Biochemist: The target is a glyoxalase/fosfomycin resistance/dioxygenase domain-containing protein, with this sequence: MLLAPYLTFYGNCRAAFEFYEMALGGKIMAMISFADMPADATAPEIANDLIMHAHMTIGEQTLMASDAPPEQAGSPTQGICLSLQVDDAAEAETLFGRLAEGGTVQMPLQETFWATRFGMVTDRFGTPWMVNCSNDWRPDQP

The starting design is a 66-residue minibinder: SLYMRLNALPRDEDVTLDEVLEVLEELPPKQQKFVRAFMKKNGVDPKKTIVVMEFVLIKGDEYFYQ

In silico complex, binder last:
Amino acid sequence: MLLAPYLTFYGNCRAAFEFYEMALGGKIMAMISFADMPADATAPEIANDLIMHAHMTIGEQTLMASDAPPEQAGSPTQGICLSLQVDDAAEAETLFGRLAEGGTVQMPLQETFWATRFGMVTDRFGTPWMVNCSNDWRPDQP
Amino acid sequence: SLYMRLNALPRDEDVTLDEVLEVLEELPPKQQKFVRAFMKKNGVDPKKTIVVMEFVLIKGDEYFYQ
Repeated sequence: MLLAPYLTFYGNCRAAFEFYEMALGGKIMAMISFADMPADATAPEIANDLIMHAHMTIGEQTLMASDAPPEQAGSPTQGICLSLQVDDAAEAETLFGRLAEGGTVQMPLQETFWATRFGMVTDRFGTPWMVNCSNDWRPDQP
Repeated sequence: SLYMRLNALPRDEDVTLDEVLEVLEELPPKQQKFVRAFMKKNGVDPKKTIVVMEFVLIKGDEYFYQ
């Protein structure tokens, strides 16, 4: 059984994935647009620069996404975010700062009782993130 | 399953053409035709072909029956 995030954008999947490549060090395996298919292989009303399917890796994890038509955009997904676990406070500051650029900060990156750095941000593409740099609170760590 | 086999292929290494074609040959005929149409237009690139096969295994029927 595999578990991987699948994000839905509404016309900005390419820009979002290019941003994650720059901001998070992601590696885009491929982005396939509807224009990449022969004209007779897809519906004509969709054949533009919308992303049909995209796959990238961030570290060892997979992130997939696609564009739905912009007119199908609805309410944002709630109760879910993508959590970045990092071992270094400086890395946490760097990643959070990049994600927050043009986005909305729900919780500024700060020290908590369980973390040297913790913060929550929705990026400029509407993707919700948390960044966590755990401290020595975990008793099963050497 | 075909999705599990596809996902087990190396992500950061060159896969062999034979490994990709083995998965392709097991797809249903319509899905196989879609992937081959992509390959004919864009050339054989194992990474891109894997991503197109991933698409057809996840969402392909929505685009072929609509």

Where do they meet?

Structural biologist: The site covers target strands bearing Tyr6, Met29, Ile32, His53, His55 and Met64, a short helix ending at Asp36, the loop after it, and Leu2. The binder faces it with helices 1, 3 and 4. Every structure and outcome here is a computed prediction, not a measurement.

Biochemist: What does p.Phe34Tyr/p.Tyr63Trp do to the binder?

Structural biologist: Predicted affinity falls. Binder Phe34 nestles among target Met37, Ala41, Thr42 and Met52, whereas tyrosine only grazes Met37 and Ala41, perhaps because its hydroxyl suits this largely nonpolar patch poorly. Trp63 adds target Ile46 and Pro69, but helix 4 loses target Met29.

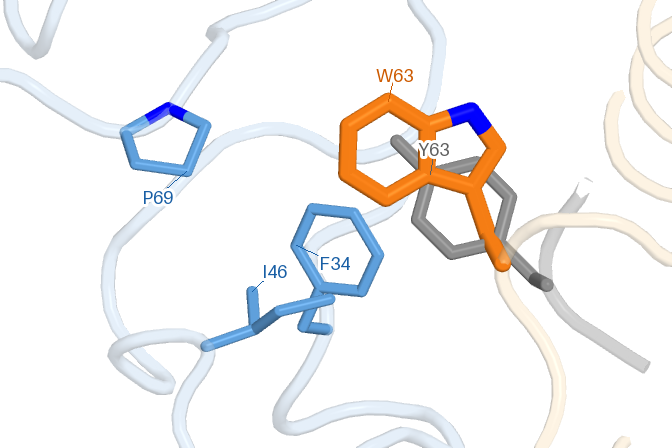
Binder p.Tyr63Trp beside target Phe34, Ile46 and Pro69, with the old side chain gray, the new one orange and target residues blue. Each close-up shows one of several predicted models, with close polar atoms joined by dashes; some don't hold up in repeat predictions, and the text doesn't count them.

Biochemist: And p.Tyr3Trp/p.Phe34Lys/p.Lys59Met?

Structural biologist: A large predicted loss, with no reliable placement of the binder. Plausibly, Lys34 brings charge into that nonpolar patch, and Met59 cannot reproduce lysine's hydrogen bond to target Ser66. Trp3 also enlarges the ring against target Leu2.

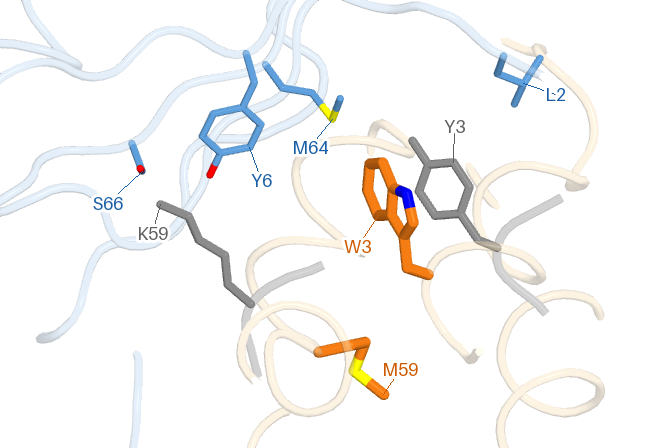
Binder p.Tyr3Trp/p.Lys59Met overlaid on the earlier pose, near target Leu2, Tyr6, Met64 and Ser66.

Biochemist: What about p.Arg11His/p.Phe38Tyr/p.Phe64Gln?

Structural biologist: It is predicted to be tolerated, ranking about level with the current lead. Tyr38 keeps phenylalanine's contacts with target Ile32, Asp36 and Met37. His11 trades a hydrogen bond to target Thr62 for contact with Met29 and His55, while binder position 64 stays off the interface.

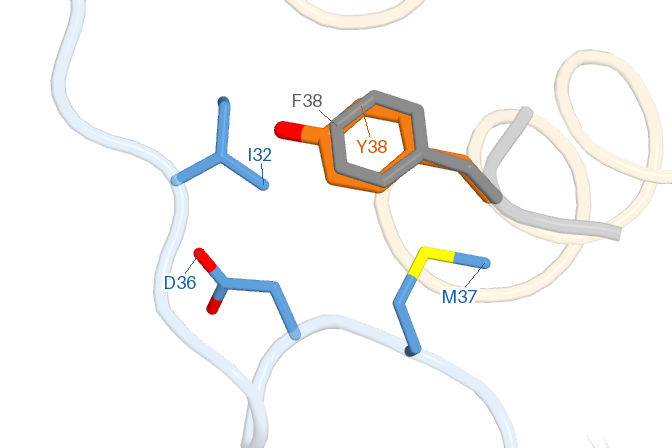
Binder p.Phe38Tyr with target Ile32, Asp36 and Met37.

Biochemist: How does p.Tyr3Gln/p.Glu26Gln/p.Lys59His fare?

Structural biologist: It ranks far lower. Gln3 gives up tyrosine's contact with target Leu2, and binder Met4 loses it too. His59, possibly too short, forfeits the bond to target Ser66 and only brushes Tyr6. Binder position 26 makes no lasting contact either way.

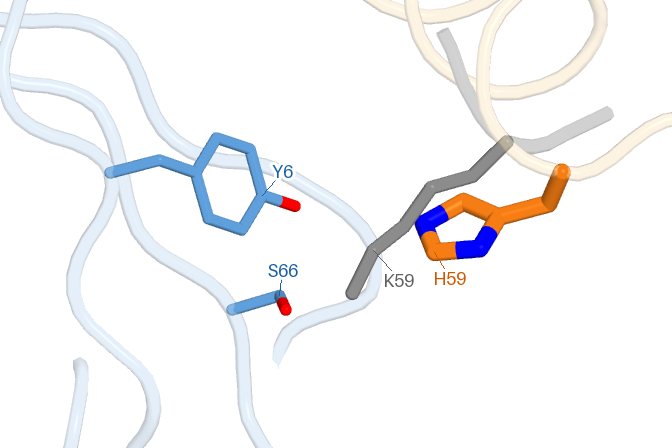
Binder p.Lys59His near target Tyr6 and Ser66.

Biochemist: And p.Lys47Arg/p.Phe64Leu?

Structural biologist: Predicted affinity is essentially unchanged. Arg47 drops lysine's contact with target Met29, and Leu64 only skims target Ala41. That Met29 contact seems dispensable here.

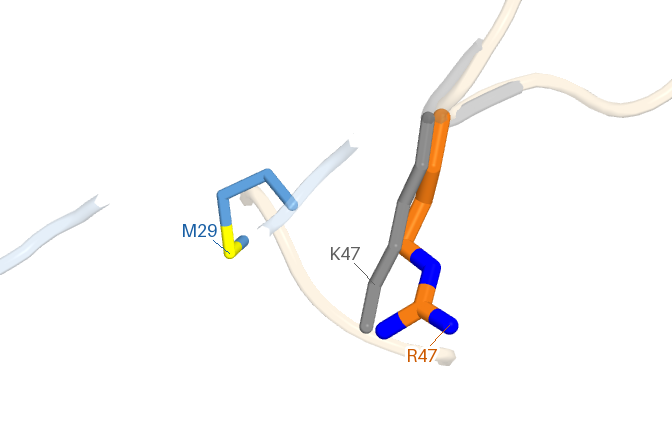
Binder p.Lys47Arg near target Met29.

Biochemist: What happens with p.Tyr3Phe/p.Val51Gly/p.Val52Ile?

Structural biologist: Predicted affinity is lower. Binder Val51 rests against target Met29, Ala30 and His55; glycine has no side chain to fill that space and may loosen the helix. Ile52 keeps valine's contact with target Ile32, but Phe3 hardly reaches target Leu2.

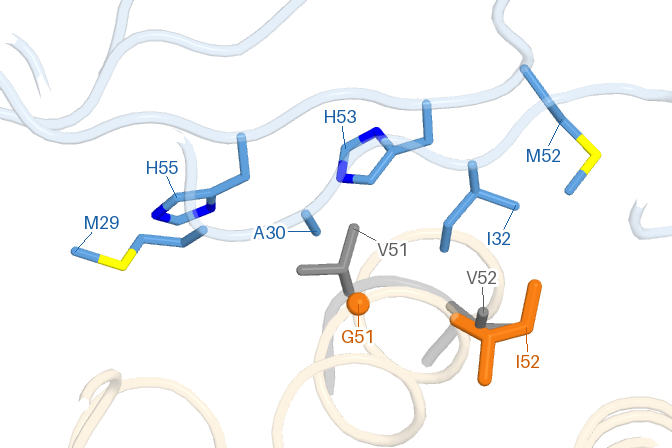
Binder p.Val51Gly/p.Val52Ile with target Met29, Ala30, Ile32, His53 and His55.

Biochemist: And p.Ala37Tyr/p.Glu54Asp/p.Ile58Thr?

Structural biologist: This is predicted to be severely damaging, leaving the binding mode uncertain. Binder Glu54 hydrogen-bonds to target His53 and His55, which the shorter aspartate may not reach. Thr58 offers target Met64 less hydrophobic surface than isoleucine, and Tyr37 could crowd target Pro38 where alanine fits.

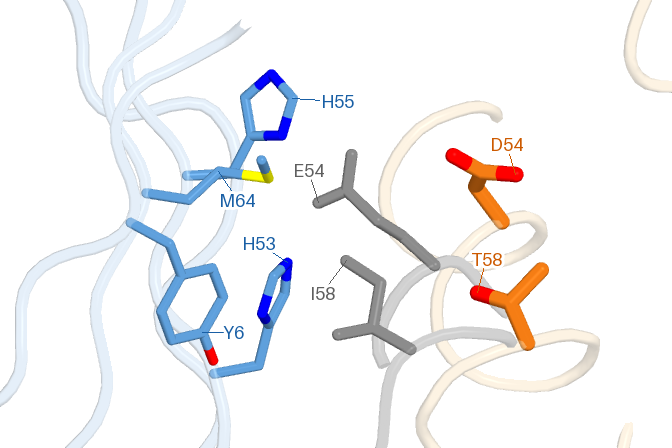
Binder p.Glu54Asp/p.Ile58Thr with target Tyr6, His53, His55 and Met64.

Biochemist: What about p.Phe34Tyr/p.Lys47Glu?

Structural biologist: A predicted loss. Tyr34 again makes only glancing contact with target Met37 and Ala41, while Glu47 leaves target Met29, as do binder Ile50 and Val51. The repeat casts suspicion on tyrosine without isolating it.

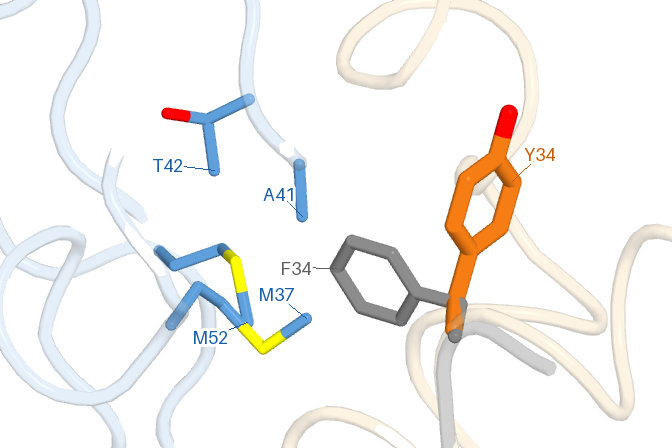
Binder p.Phe34Tyr with target Met37, Ala41, Thr42 and Met52.

Biochemist: How about p.Pro28Glu/p.Phe38Trp?

Structural biologist: Predicted affinity rises, and this becomes the current lead. Trp38 retains target Ile32 and Asp36, exchanges Met37 for Pro38, and hydrogen-bonds to the Asp36 backbone, which phenylalanine's ring cannot do. Binder position 28 stays off the target, so tryptophan is the likelier cause, though a loop effect remains possible.

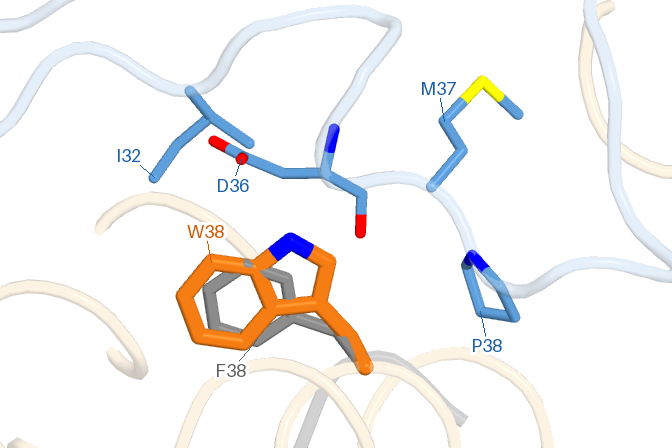
Binder p.Phe38Trp with target Ile32, Asp36, Met37 and Pro38.

Biochemist: What does p.Asn42His/p.Ile58Val do to that lead?

Structural biologist: It ranks much lower, with no dependable docking. The bulkier histidine may disrupt binder Asn42's hydrogen bond to the target Asp36 backbone, and valine, a carbon smaller than isoleucine, may fall short of target Met64.

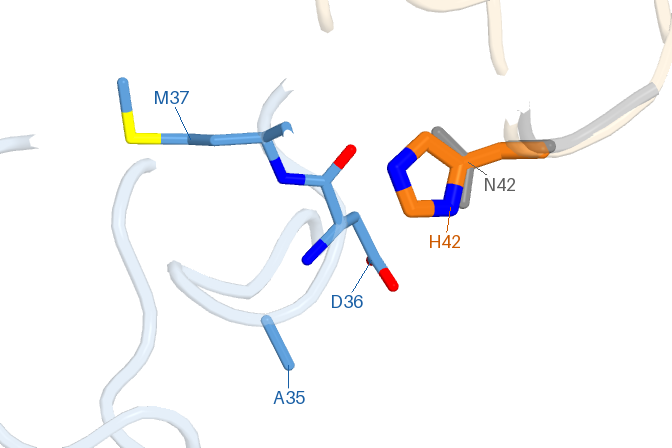
Binder p.Asn42His overlaid on the earlier pose, near target Ala35, Asp36 and Met37.

Biochemist: And p.Val51Ala/p.Glu54Asn?

Structural biologist: Predicted affinity falls sharply, and the binder's position is unresolved. Alanine would cover less of target Met29, Ala30, Ile32 and His55 than valine. Asn54, like aspartate earlier, is shorter than glutamate, suggesting that reach to the target histidines matters.

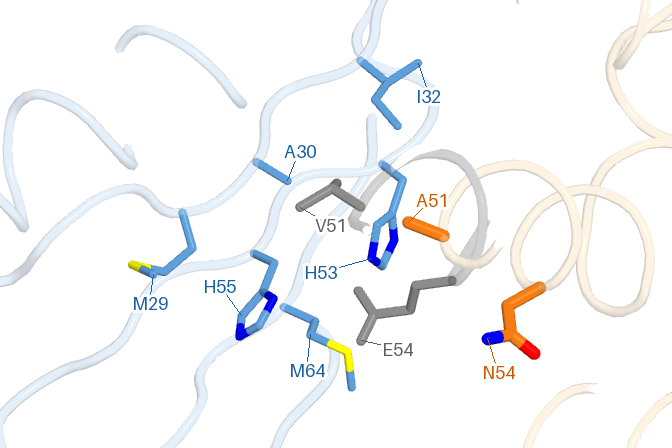
Binder p.Val51Ala/p.Glu54Asn with target Met29, Ala30, Ile32, His53, His55 and Met64.

Biochemist: What about p.Lys41Phe/p.Phe55Val/p.Tyr63Ile?

Structural biologist: A large predicted loss, without a trustworthy complex. Phenylalanine cannot replace binder Lys41's hydrogen bonds to the backbone of target Ala35 and Met37. The other substitutions remove aromatic rings, from binder position 55 against target Met52 and His53, and from 63 against target Phe34.

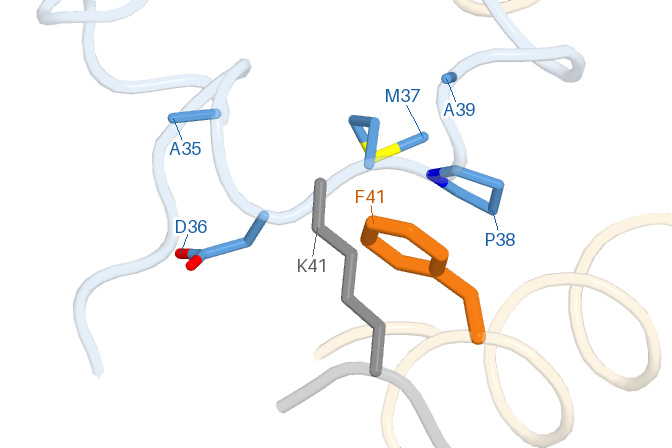
Binder p.Lys41Phe near target Ala35, Asp36, Met37 and Pro38.

Biochemist: And p.Lys41Arg/p.Lys59Gln?

Structural biologist: The design ranks lower. Arg41 preserves those backbone bonds but no longer lies against target Asp36. Binder Lys59 only skirts target Tyr6 and Ser66 in the current lead, and Gln59 keeps just the faint Tyr6 contact. These small shifts don't clearly explain the result.

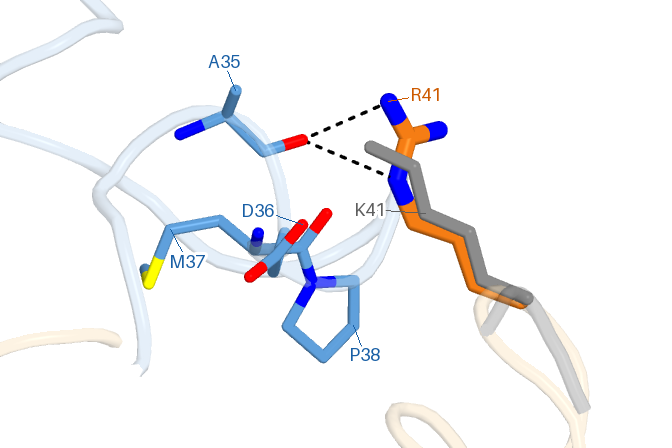
Binder p.Lys41Arg with target Ala35, Asp36, Met37 and Pro38.

Biochemist: How does p.Phe34Tyr/p.Phe55Thr/p.Lys59Trp compare?

Structural biologist: Predicted affinity is far lower, and no convincing arrangement emerges. Tyr34 adds a hydroxyl where phenylalanine meets target Met37, Pro38 and Ala41. Thr55 removes the ring against target Met52 and His53, and Trp59 may be too bulky beside target Tyr6. Any could contribute.

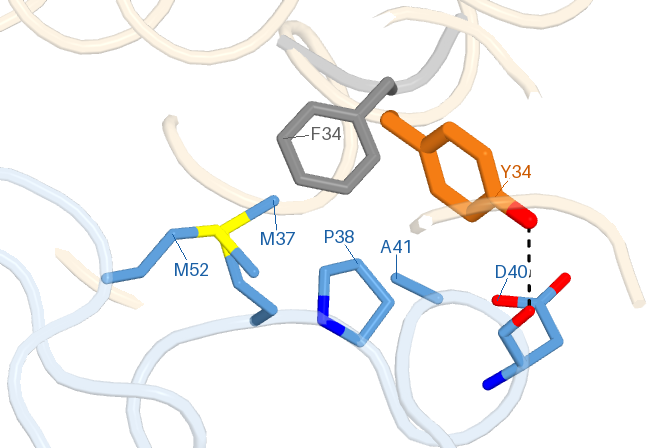
Binder p.Phe34Tyr with target Met37, Pro38, Ala41 and Met52.

Biochemist: And p.Asn7His/p.Pro10Val/p.Phe64Ile?

Structural biologist: This is predicted to be advantageous and becomes the current lead. Val10 reaches target Met29, which proline does not, and may also steady helix 1. His7 keeps asparagine's contact with target Leu2, while Ile64 sits clear of the target. Binder Arg11 gains a hydrogen bond to the target Glu60 backbone, although it, Ile50 and Val51 all leave Met29. Credit can't be assigned to one substitution.

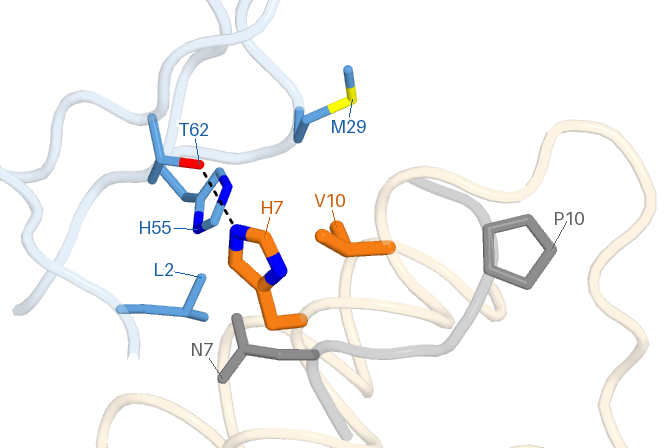
Binder p.Asn7His/p.Pro10Val with target Leu2, Met29, His55 and Thr62.

Biochemist: What about p.Lys47Ile/p.Lys48Arg/p.Lys59Arg?

Structural biologist: A predicted gain, so these substitutions are kept. Hydrophobic Ile47 settles against target Met29, which lysine only grazes. Arg48 firms up a faint contact with target Ile32 and forms a salt bridge with Asp36. Arg59 keeps the hydrogen bond to target Ser66 that lysine makes in the preceding lead, and adds contact with Tyr6. Each plausibly helps, though binder Phe34 loses target Met37.

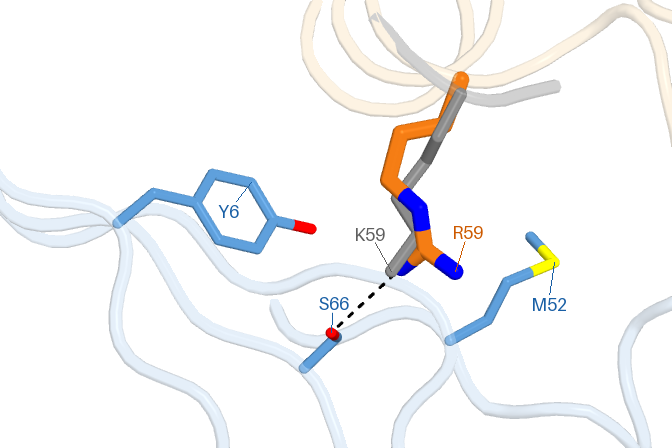
Binder p.Lys59Arg with target Tyr6, Met52 and Ser66.

Biochemist: Which design is best overall?

Structural biologist: That one, which ranks far above the start and has a confidently predicted interface. It carries p.Asn7His/p.Pro10Val/p.Pro28Glu/p.Phe38Trp/p.Lys47Ile/p.Lys48Arg/p.Lys59Arg/p.Phe64Ile, giving: SLYMRLHALVRDEDVTLDEVLEVLEELEPKQQKFVRAWMKKNGVDPIRTIVVMEFVLIRGDEYIYQ

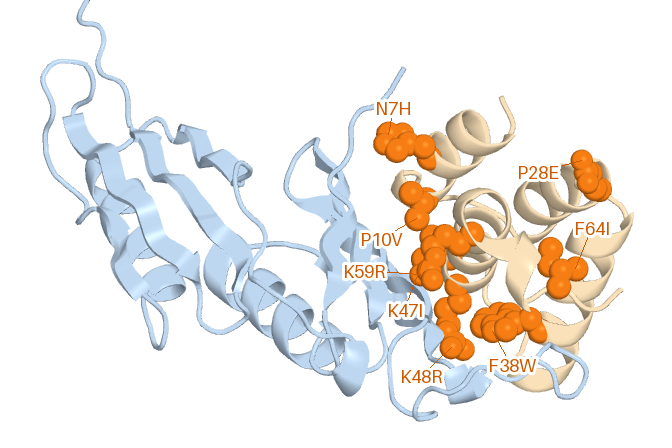
The final complex, with the target pale blue, the binder pale orange and side chains that differ from the start as orange spheres.

Biochemist: So what does this target want from a binder?

Structural biologist: The predictions favor hydrophobic cover for the target's strands: binder Val10 and Ile47 on Met29, Val51 on Ala30 and His55, Phe55 on Met52 and His53, and Ile58 on Met64. Long polar side chains complement them: binder Glu54 to target His53 and His55, Arg48 to Asp36, and Arg59 to Ser66. Along the backbone of target Ala35 to Met37, they favor the hydrogen-bond donors Trp38, Lys41 and Asn42, with binder Phe34 against the adjoining loop. Binder position 64 appears permissive.

These preferences are inferences, since substitutions always come in groups. Still, the predictions argue against shrinking binder positions 51, 54, 55 or 58, adding a hydroxyl or charge at 34, or giving up the long, positively charged side chain at 59.